# Mutating a nanobody against an HPr domain-containing protein

Target, HPr domain-containing protein: MKTVQISLNSIDKVKSFVNAISQFEFDFDLISGRYVIDAKSIMGIFSLDLSKPIDLAIHAESEVDEIMEALKPYLV

Starting nanobody, numbered sequentially along the chain: EVQLVESGGGLVQPGRSLTLSCAASGFTVSLAAMGWYRQAPGKQRELVAAIKGDRILYADSVKGRFTISRDNAKNSIYLQMNSLRPEDTALYYCAAIPREDLSRTYWGQGTQVTVSS

Folding the sequences together gives this model.
Amino acid sequence: MKTVQISLNSIDKVKSFVNAISQFEFDFDLISGRYVIDAKSIMGIFSLDLSKPIDLAIHAESEVDEIMEALKPYLV
Amino acid sequence: EVQLVESGGGLVQPGRSLTLSCAASGFTVSLAAMGWYRQAPGKQRELVAAIKGDRILYADSVKGRFTISRDNAKNSIYLQMNSLRPEDTALYYCAAIPREDLSRTYWGQGTQVTVSS
Repeated sequence: MKTVQISLNSIDKVKSFVNAISQFEFDFDLISGRYVIDAKSIMGIFSLDLSKPIDLAIHAESEVDEIMEALKPYLV
Repeated sequence: EVQLVESGGGLVQPGRSLTLSCAASGFTVSLAAMGWYRQAPGKQRELVAAIKGDRILYADSVKGRFTISRDNAKNSIYLQMNSLRPEDTALYYCAAIPREDLSRTYWGQGTQVTVSS
């Protein structure tokens, strides 16, 4: 498991982020306080405070370089 | 207990309009993330529209034709569907993530919309 911090502070970023990670079959979770939210769920993302950076947990066993490249536009 | 009750589905001709309603109980709609999903036969369930506070998002396939709205006094959300097309045919679900538990999504039973000539 790898954790990075991302910013999803616009609707366009939310859409493009979900599209980017949906190409991978691994699980991704957004972590906000005590909550763990499916990062591929647009509704789940909408439930969070998007004005602040959010922790992303990446549960990938492979393709980590490809995943990190896809995440570059959102990394803080 | 949380409940979501959809209504307003039916059979309509292409180009016509329908309004779907979702009445919520057990939580406050104005504080929740709310949305409409749809699932056509043989396809994956997809988000149609979502609302939280002042933020609204539409799927590209419905943008400009569908409008999500919220009525806090009735604790309800709506989906106004204009210019309906055969590809809009699906079972439409109301979904909610209440403020009290962001880790749980609640679903209605769905209301069928069929667009056919």

All structures and binding outcomes described here are computed predictions rather than measurements.

## Ser103 to Phe

What happens when Ser103, in the binder's third binding loop (CDR3), becomes Phe?

Result: Predicted affinity is lower, and the starting design remains the current lead. Serine only grazes target Tyr35 and Ile37, whereas phenylalanine rests against Tyr35. Binder Lys52 also gains contact with target Phe46, so the contacts alone do not explain the decline.

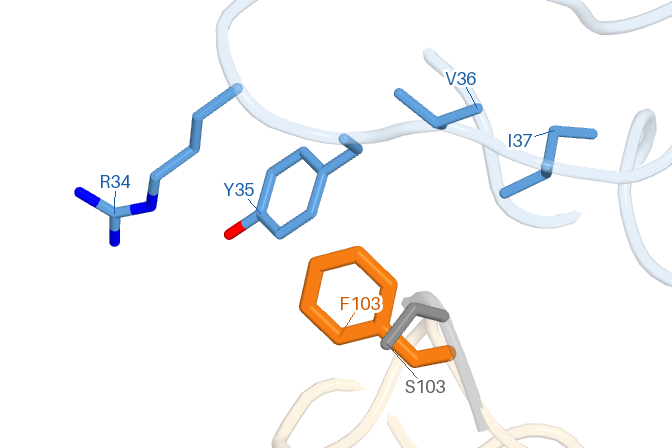
Binder Ser103 to Phe, with the old side chain gray, the new one orange, and target residues including Tyr35 and Ile37 blue. Dashes in these pictures mark polar contacts in a single prediction; the text follows the consensus of the predictions, so the two can differ.

## Ala95 to Tyr

How does the complex respond when binder Ala95, at the base of CDR3, becomes Tyr?

Result: The mutation is predicted to destabilize the complex and is dropped. Tyrosine turns a marginal contact with target Met43 into a fuller one, and binder Leu47 and Ala50 now reach Met43 too. The large ring may crowd its neighbours, at a cost that outweighs the added contact.

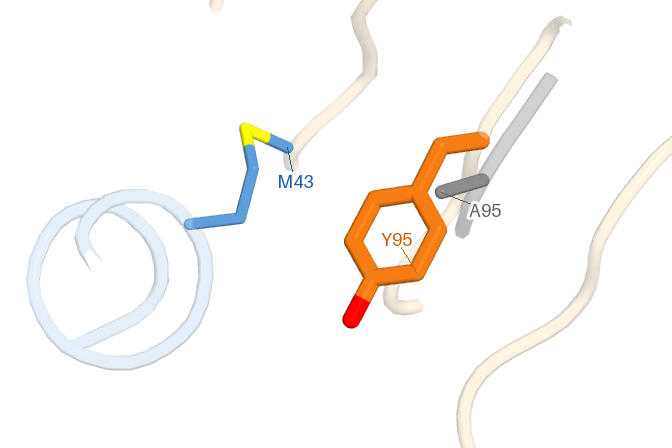
Binder Ala95 to Tyr, beside target Met43.

## Leu102 to Phe

What is the effect of changing Leu102 to Phe in the binder's CDR3?

Result: The predicted effect is negative, so leucine stays. Leucine lies against target Tyr35 and Ser47. Phenylalanine keeps Tyr35 but trades Ser47 for Ile37 and Leu48, while binder Arg55 gains a hydrogen bond to the Leu48 backbone. A flat, rigid ring may suit this surface less well than leucine does.

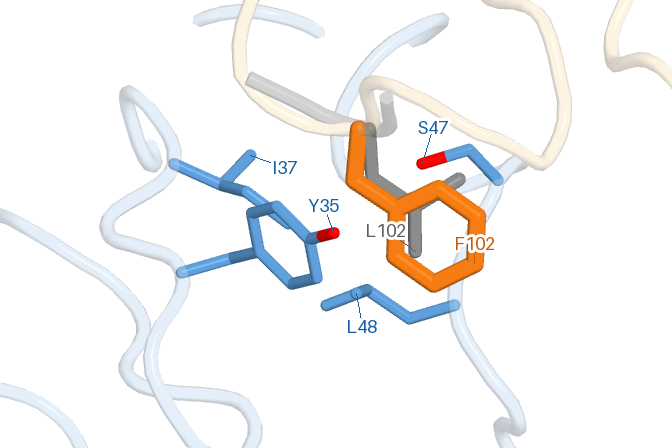
Binder Leu102 to Phe, with target Tyr35, Ile37, Ser47 and Leu48.

## Ala33 to Gln

How does a variant with Ala33 to Gln in the binder's CDR1 fare?

Result: The mutation is predicted to be severely damaging and is discarded. Alanine sits against target Phe46 and Ser47, but the glutamine variant cannot be placed reliably on the target. A space that fits a methyl group probably cannot hold a longer, polar side chain.

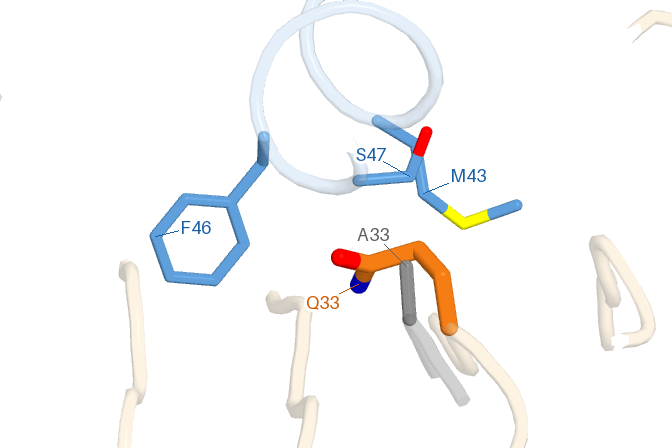
Binder Ala33 to Gln, near target Met43, Phe46 and Ser47.

## Leu57 to Tyr

What follows from changing Leu57 to Tyr in the binder's CDR2?

Result: Predicted affinity is higher, and this variant becomes the current lead. Both side chains touch target Ile11, Lys15, Ile42 and Phe46, but the broader ring may cover this largely hydrophobic patch more fully. New contacts from binder Leu47 to target Met43 and binder Lys52 to target Phe46 also appear, though both occur in the unfavourable Tyr95 variant too.

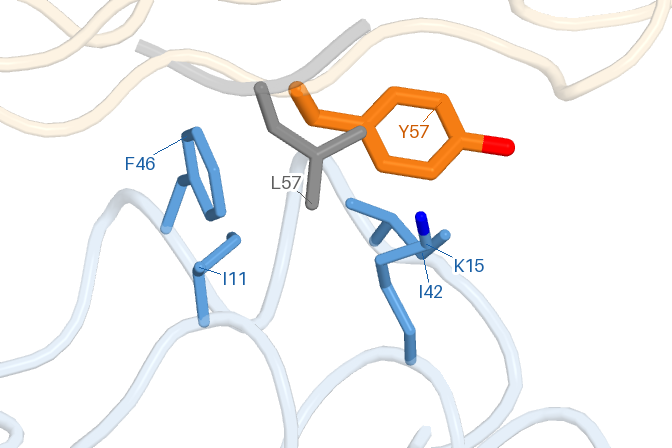
Binder Leu57 to Tyr, with target Ile11, Lys15, Ile42 and Phe46.

## Ile97 to Thr

With Tyr57 in place, what does Ile97 to Thr do in the binder's CDR3?

Result: It is predicted to destabilize the complex greatly, so isoleucine is retained. Isoleucine spans target Met43 and Ser47, while threonine reaches only Ser47. The smaller, more polar side chain appears to give up valuable hydrophobic contact with the methionine.

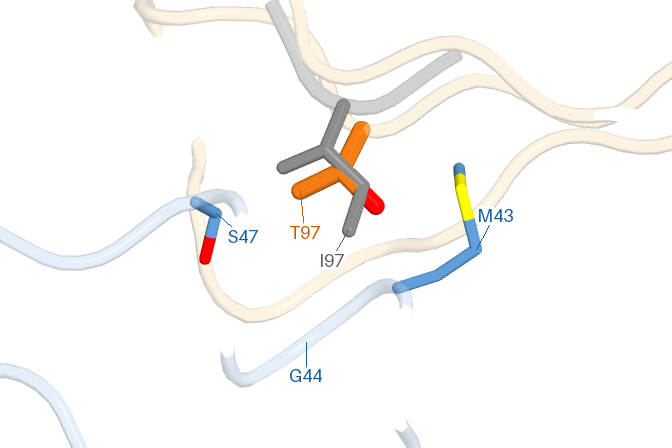
Binder Ile97 to Thr, beside target Met43, Gly44 and Ser47.

## Gly35 to Val

What happens when Gly35, in the binder's CDR1, becomes Val?

Result: Predicted affinity is far lower, and the current lead stands. Glycine makes only glancing contact with target Met43, and the valine variant has no dependable binding arrangement. Glycine has no side chain, so its value may lie in the room it leaves for the methionine.

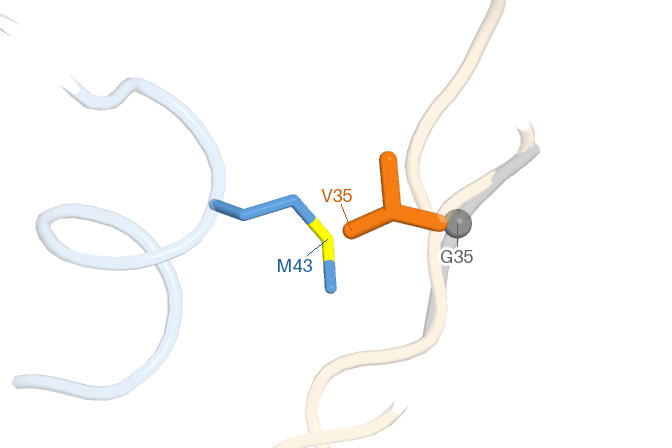
Binder Gly35 to Val, overlaid on the earlier design's pose beside target Met43.

## Gly35 to Gln

How does the same binder position respond to Gly35 to Gln?

Result: The predicted effect is strongly negative, and glycine stays. Its light touch on target Met43 gives way to a model too uncertain for contacts to be read. Glutamine is more flexible and polar than valine, which suggests that their shared problem is added volume.

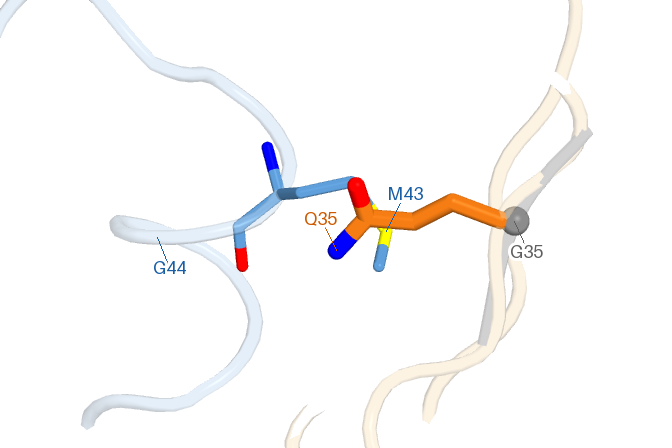
Binder Gly35 to Gln, overlaid on the earlier design's pose near target Met43 and Gly44.

## Leu102 to Ile

What does Leu102 to Ile, a shift in side-chain branching, do in the binder's CDR3?

Result: The mutation is predicted to be tolerated, with little change, and the current lead keeps leucine. Isoleucine preserves the contacts with target Tyr35 and Ser47 and adds Ile37. Set beside the phenylalanine variant, this suggests a preference for a medium-sized aliphatic residue.

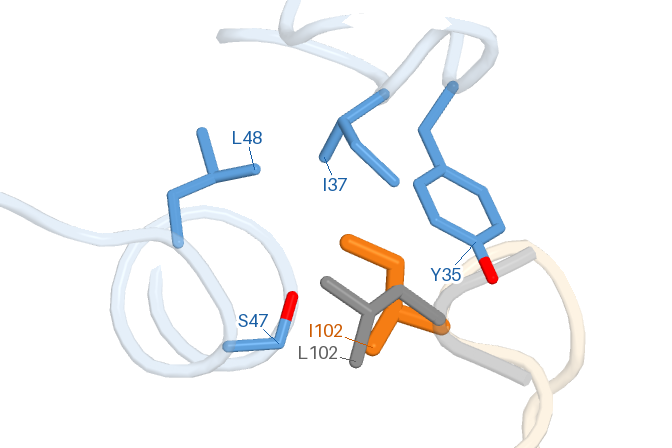
Binder Leu102 to Ile, with target Tyr35, Ile37, Ser47 and Leu48.

## Ile97 to Val

What is the effect of Ile97 to Val, which shortens this binder side chain by one carbon?

Result: Predicted affinity is lower, so the mutation is set aside. Like threonine, valine keeps target Ser47 but loses Met43. The penalty is smaller than with the similarly sized threonine, suggesting that both reach and hydrophobic character matter here.

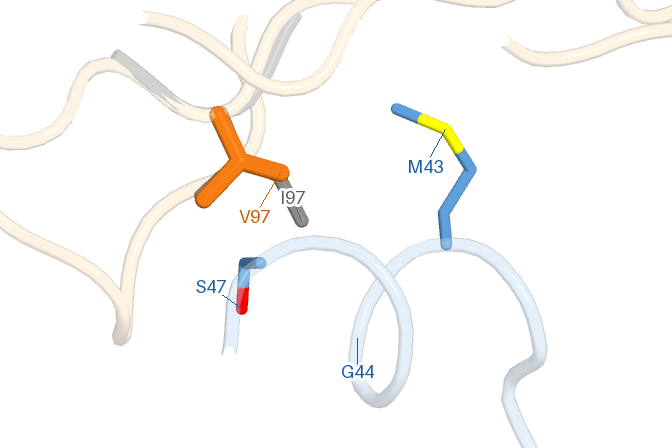
Binder Ile97 to Val, beside target Met43, Gly44 and Ser47.

## Thr105 to Gln

How does the complex respond to Thr105 to Gln, near the end of the binder's CDR3?

Result: The mutation is predicted to stabilize the complex and joins Tyr57 in the current lead. Threonine has no consistent contact with the target, whereas glutamine reaches target Met43. Its longer side chain probably bridges a gap and helps bury the methionine.

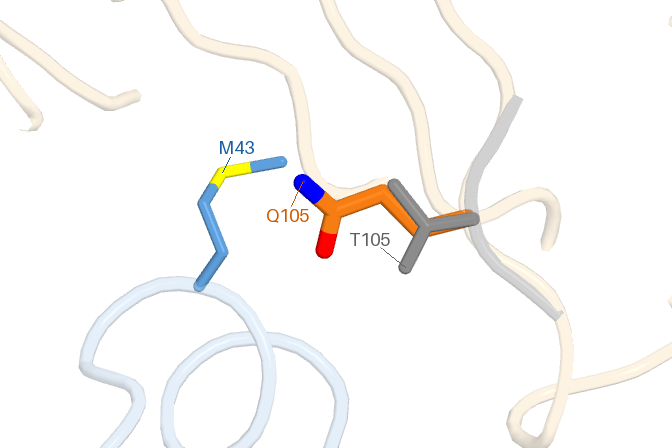
Binder Thr105 to Gln, beside target Met43.

## Tyr57 to Ile

What happens when Tyr57, in the binder's CDR2, becomes Ile?

Result: Predicted affinity is much lower, and tyrosine is kept. In the current lead's model, tyrosine meets target Lys15, Ile42 and Phe46. Isoleucine touches these and Ile11, but binder Leu47 loses contact with target Met43. Since tyrosine also outperforms leucine, the ring's shape may matter more than which residues it touches.

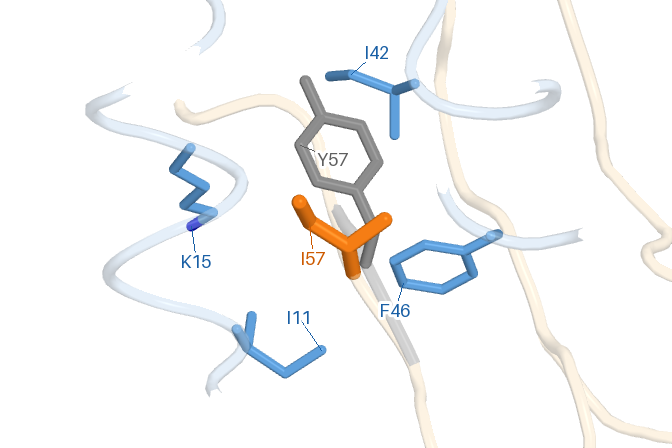
Binder Tyr57 to Ile, with target Ile11, Lys15, Ile42 and Phe46.

## Gln105 to Phe

How does a variant with Gln105 to Phe in the binder's CDR3 compare?

Result: The mutation is predicted to be damaging and is not carried forward. Both residues lie against target Met43. Aromatic rings often pair well with methionine, so the contacts offer no clear reason for the loss.

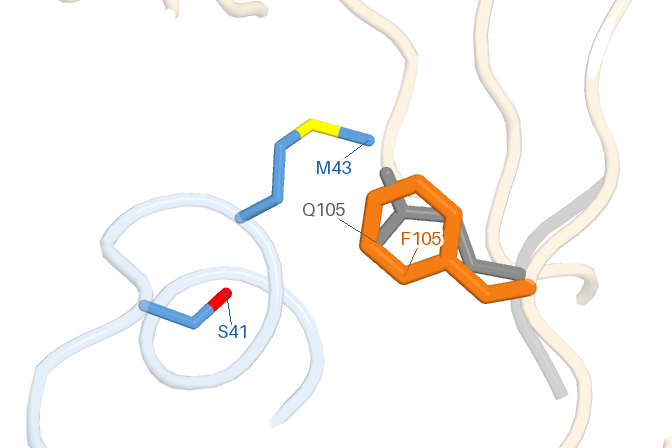
Binder Gln105 to Phe, near target Ser41 and Met43.

## Gln105 to Tyr

What about Gln105 to Tyr, which gives the binder a ring with a hydroxyl group?

Result: The predicted effect is negative, leaving glutamine in place. Tyrosine keeps the contact with target Met43 and forms hydrogen bonds to target Ser41 and the Gly44 backbone. However, binder Lys52 loses its hydrogen bond to the backbone of target Ser47. Both aromatic variants fall short, so a rigid ring may be harder to accommodate than flexible glutamine.

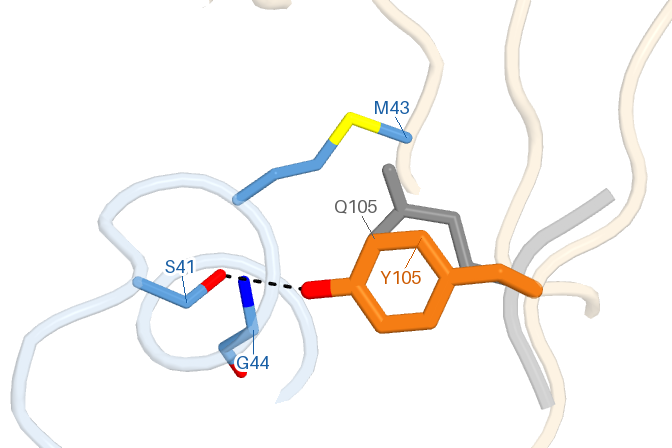
Binder Gln105 to Tyr, with target Ser41, Met43 and Gly44.

## Gly35 to Asp

What follows from changing Gly35 to Asp in the binder's CDR1?

Result: The mutation is predicted to destabilize the complex severely and is rejected. Glycine skims target Met43, while the aspartate variant yields no trustworthy placement. Burying a charge could add to the cost, but hydrophobic, polar and charged replacements all fare badly, pointing to a lack of space.

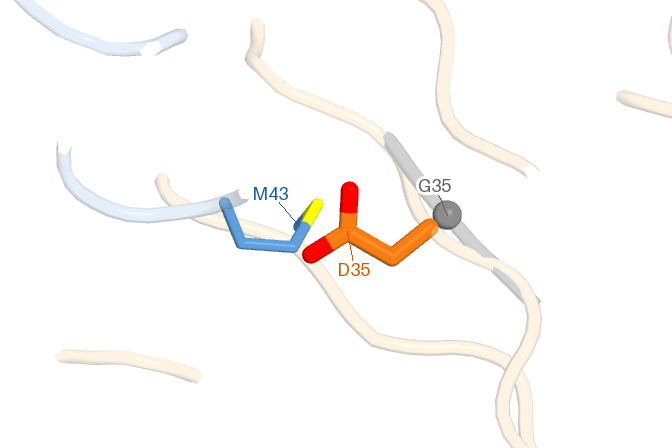
Binder Gly35 to Asp, overlaid on the earlier design's pose beside target Met43.

## Ile51 to Leu

What does Ile51 to Leu do in the binder's CDR2?

Result: Predicted affinity is essentially unchanged, and the current lead retains isoleucine. Either residue only brushes target Phe46. Exchanging similar hydrophobic side chains with so little target contact probably leaves the interface undisturbed.

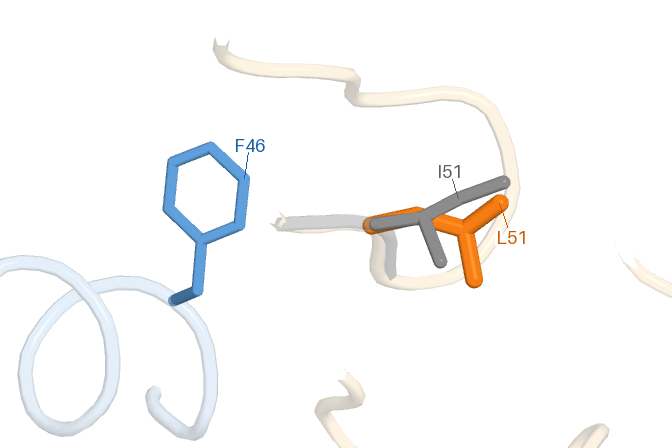
Binder Ile51 to Leu, near target Phe46.

## Arg55 to Met

How does the complex respond when Arg55, in the binder's CDR2, becomes Met?

Result: The mutation is predicted to be advantageous and enters the current lead alongside Tyr57 and Gln105. Arginine lies against target Ile11, Phe46 and Leu50. Methionine keeps these contacts and adds target Ser10, while binder Lys52 gains a hydrogen bond to the Phe46 backbone. A flexible, uncharged side chain probably suits this hydrophobic patch better than a charged one.

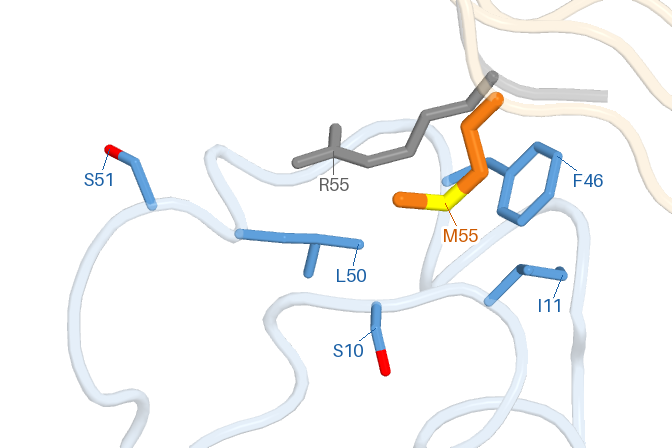
Binder Arg55 to Met, with target Ser10, Ile11, Phe46 and Leu50.

## Met34 to Pro

What is the effect of Met34 to Pro in the binder's CDR1?

Result: Predicted affinity is lower, so methionine stays. Both residues have only slight contact with target Met43, which does not explain the difference. Proline restricts the backbone and removes a hydrogen bond donor, so it may disturb the binder's own structure.

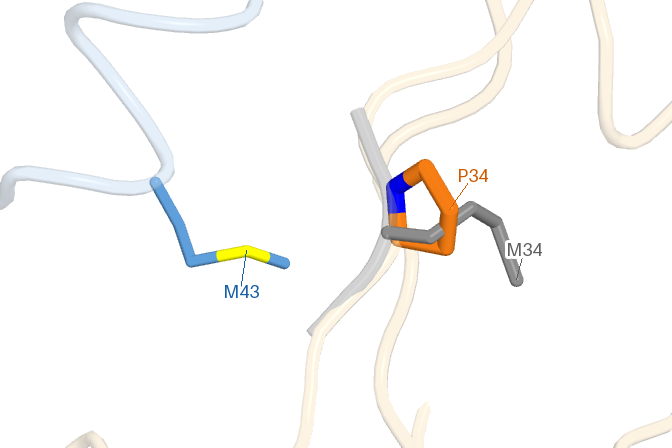
Binder Met34 to Pro, near target Met43.

## The final design and what this target wants

The best design carries Leu57 to Tyr, Thr105 to Gln and Arg55 to Met, and its predicted affinity is far higher than that of the starting nanobody. Its interface is modelled with confidence.

Final sequence: EVQLVESGGGLVQPGRSLTLSCAASGFTVSLAAMGWYRQAPGKQRELVAAIKGDMIYYADSVKGRFTISRDNAKNSIYLQMNSLRPEDTALYYCAAIPREDLSRQYWGQGTQVTVSS

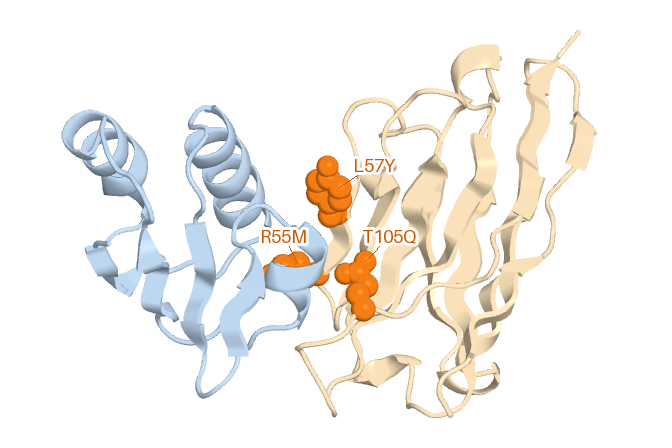
The final complex, with the target pale blue, the binder pale orange and the side chains that differ from the start as orange spheres.

The predictions favour a binder that covers the hydrophobic surface around target Met43 and Phe46 without crowding it. Binder Tyr37, Leu47, Ile97 and Gln105 surround Met43. Position 97 does best with isoleucine's hydrophobic reach, and position 105 with flexible glutamine rather than threonine or an aromatic ring.

Around target Phe46, the predictions favour aromatic Tyr57 and uncharged Met55 on the binder, with Leu or Ile at binder position 102 against target Tyr35 and Ser47. The final model also has hydrogen bonds from binder Lys52 to the target backbone at Phe46 and Ser47, and a salt bridge from binder Asp60 to target Lys15, although no variant tests either binder residue.

The changes to avoid most, according to the predictions, are enlarging binder Ala33 or Gly35, making position 97 small and polar, and replacing Tyr57 with isoleucine. Proline at 34 and the aromatic rings tried at 95, 102 and 103 are also disfavoured. Extra contacts alone do not ensure higher predicted affinity, and this target appears to need room in some places as much as coverage in others.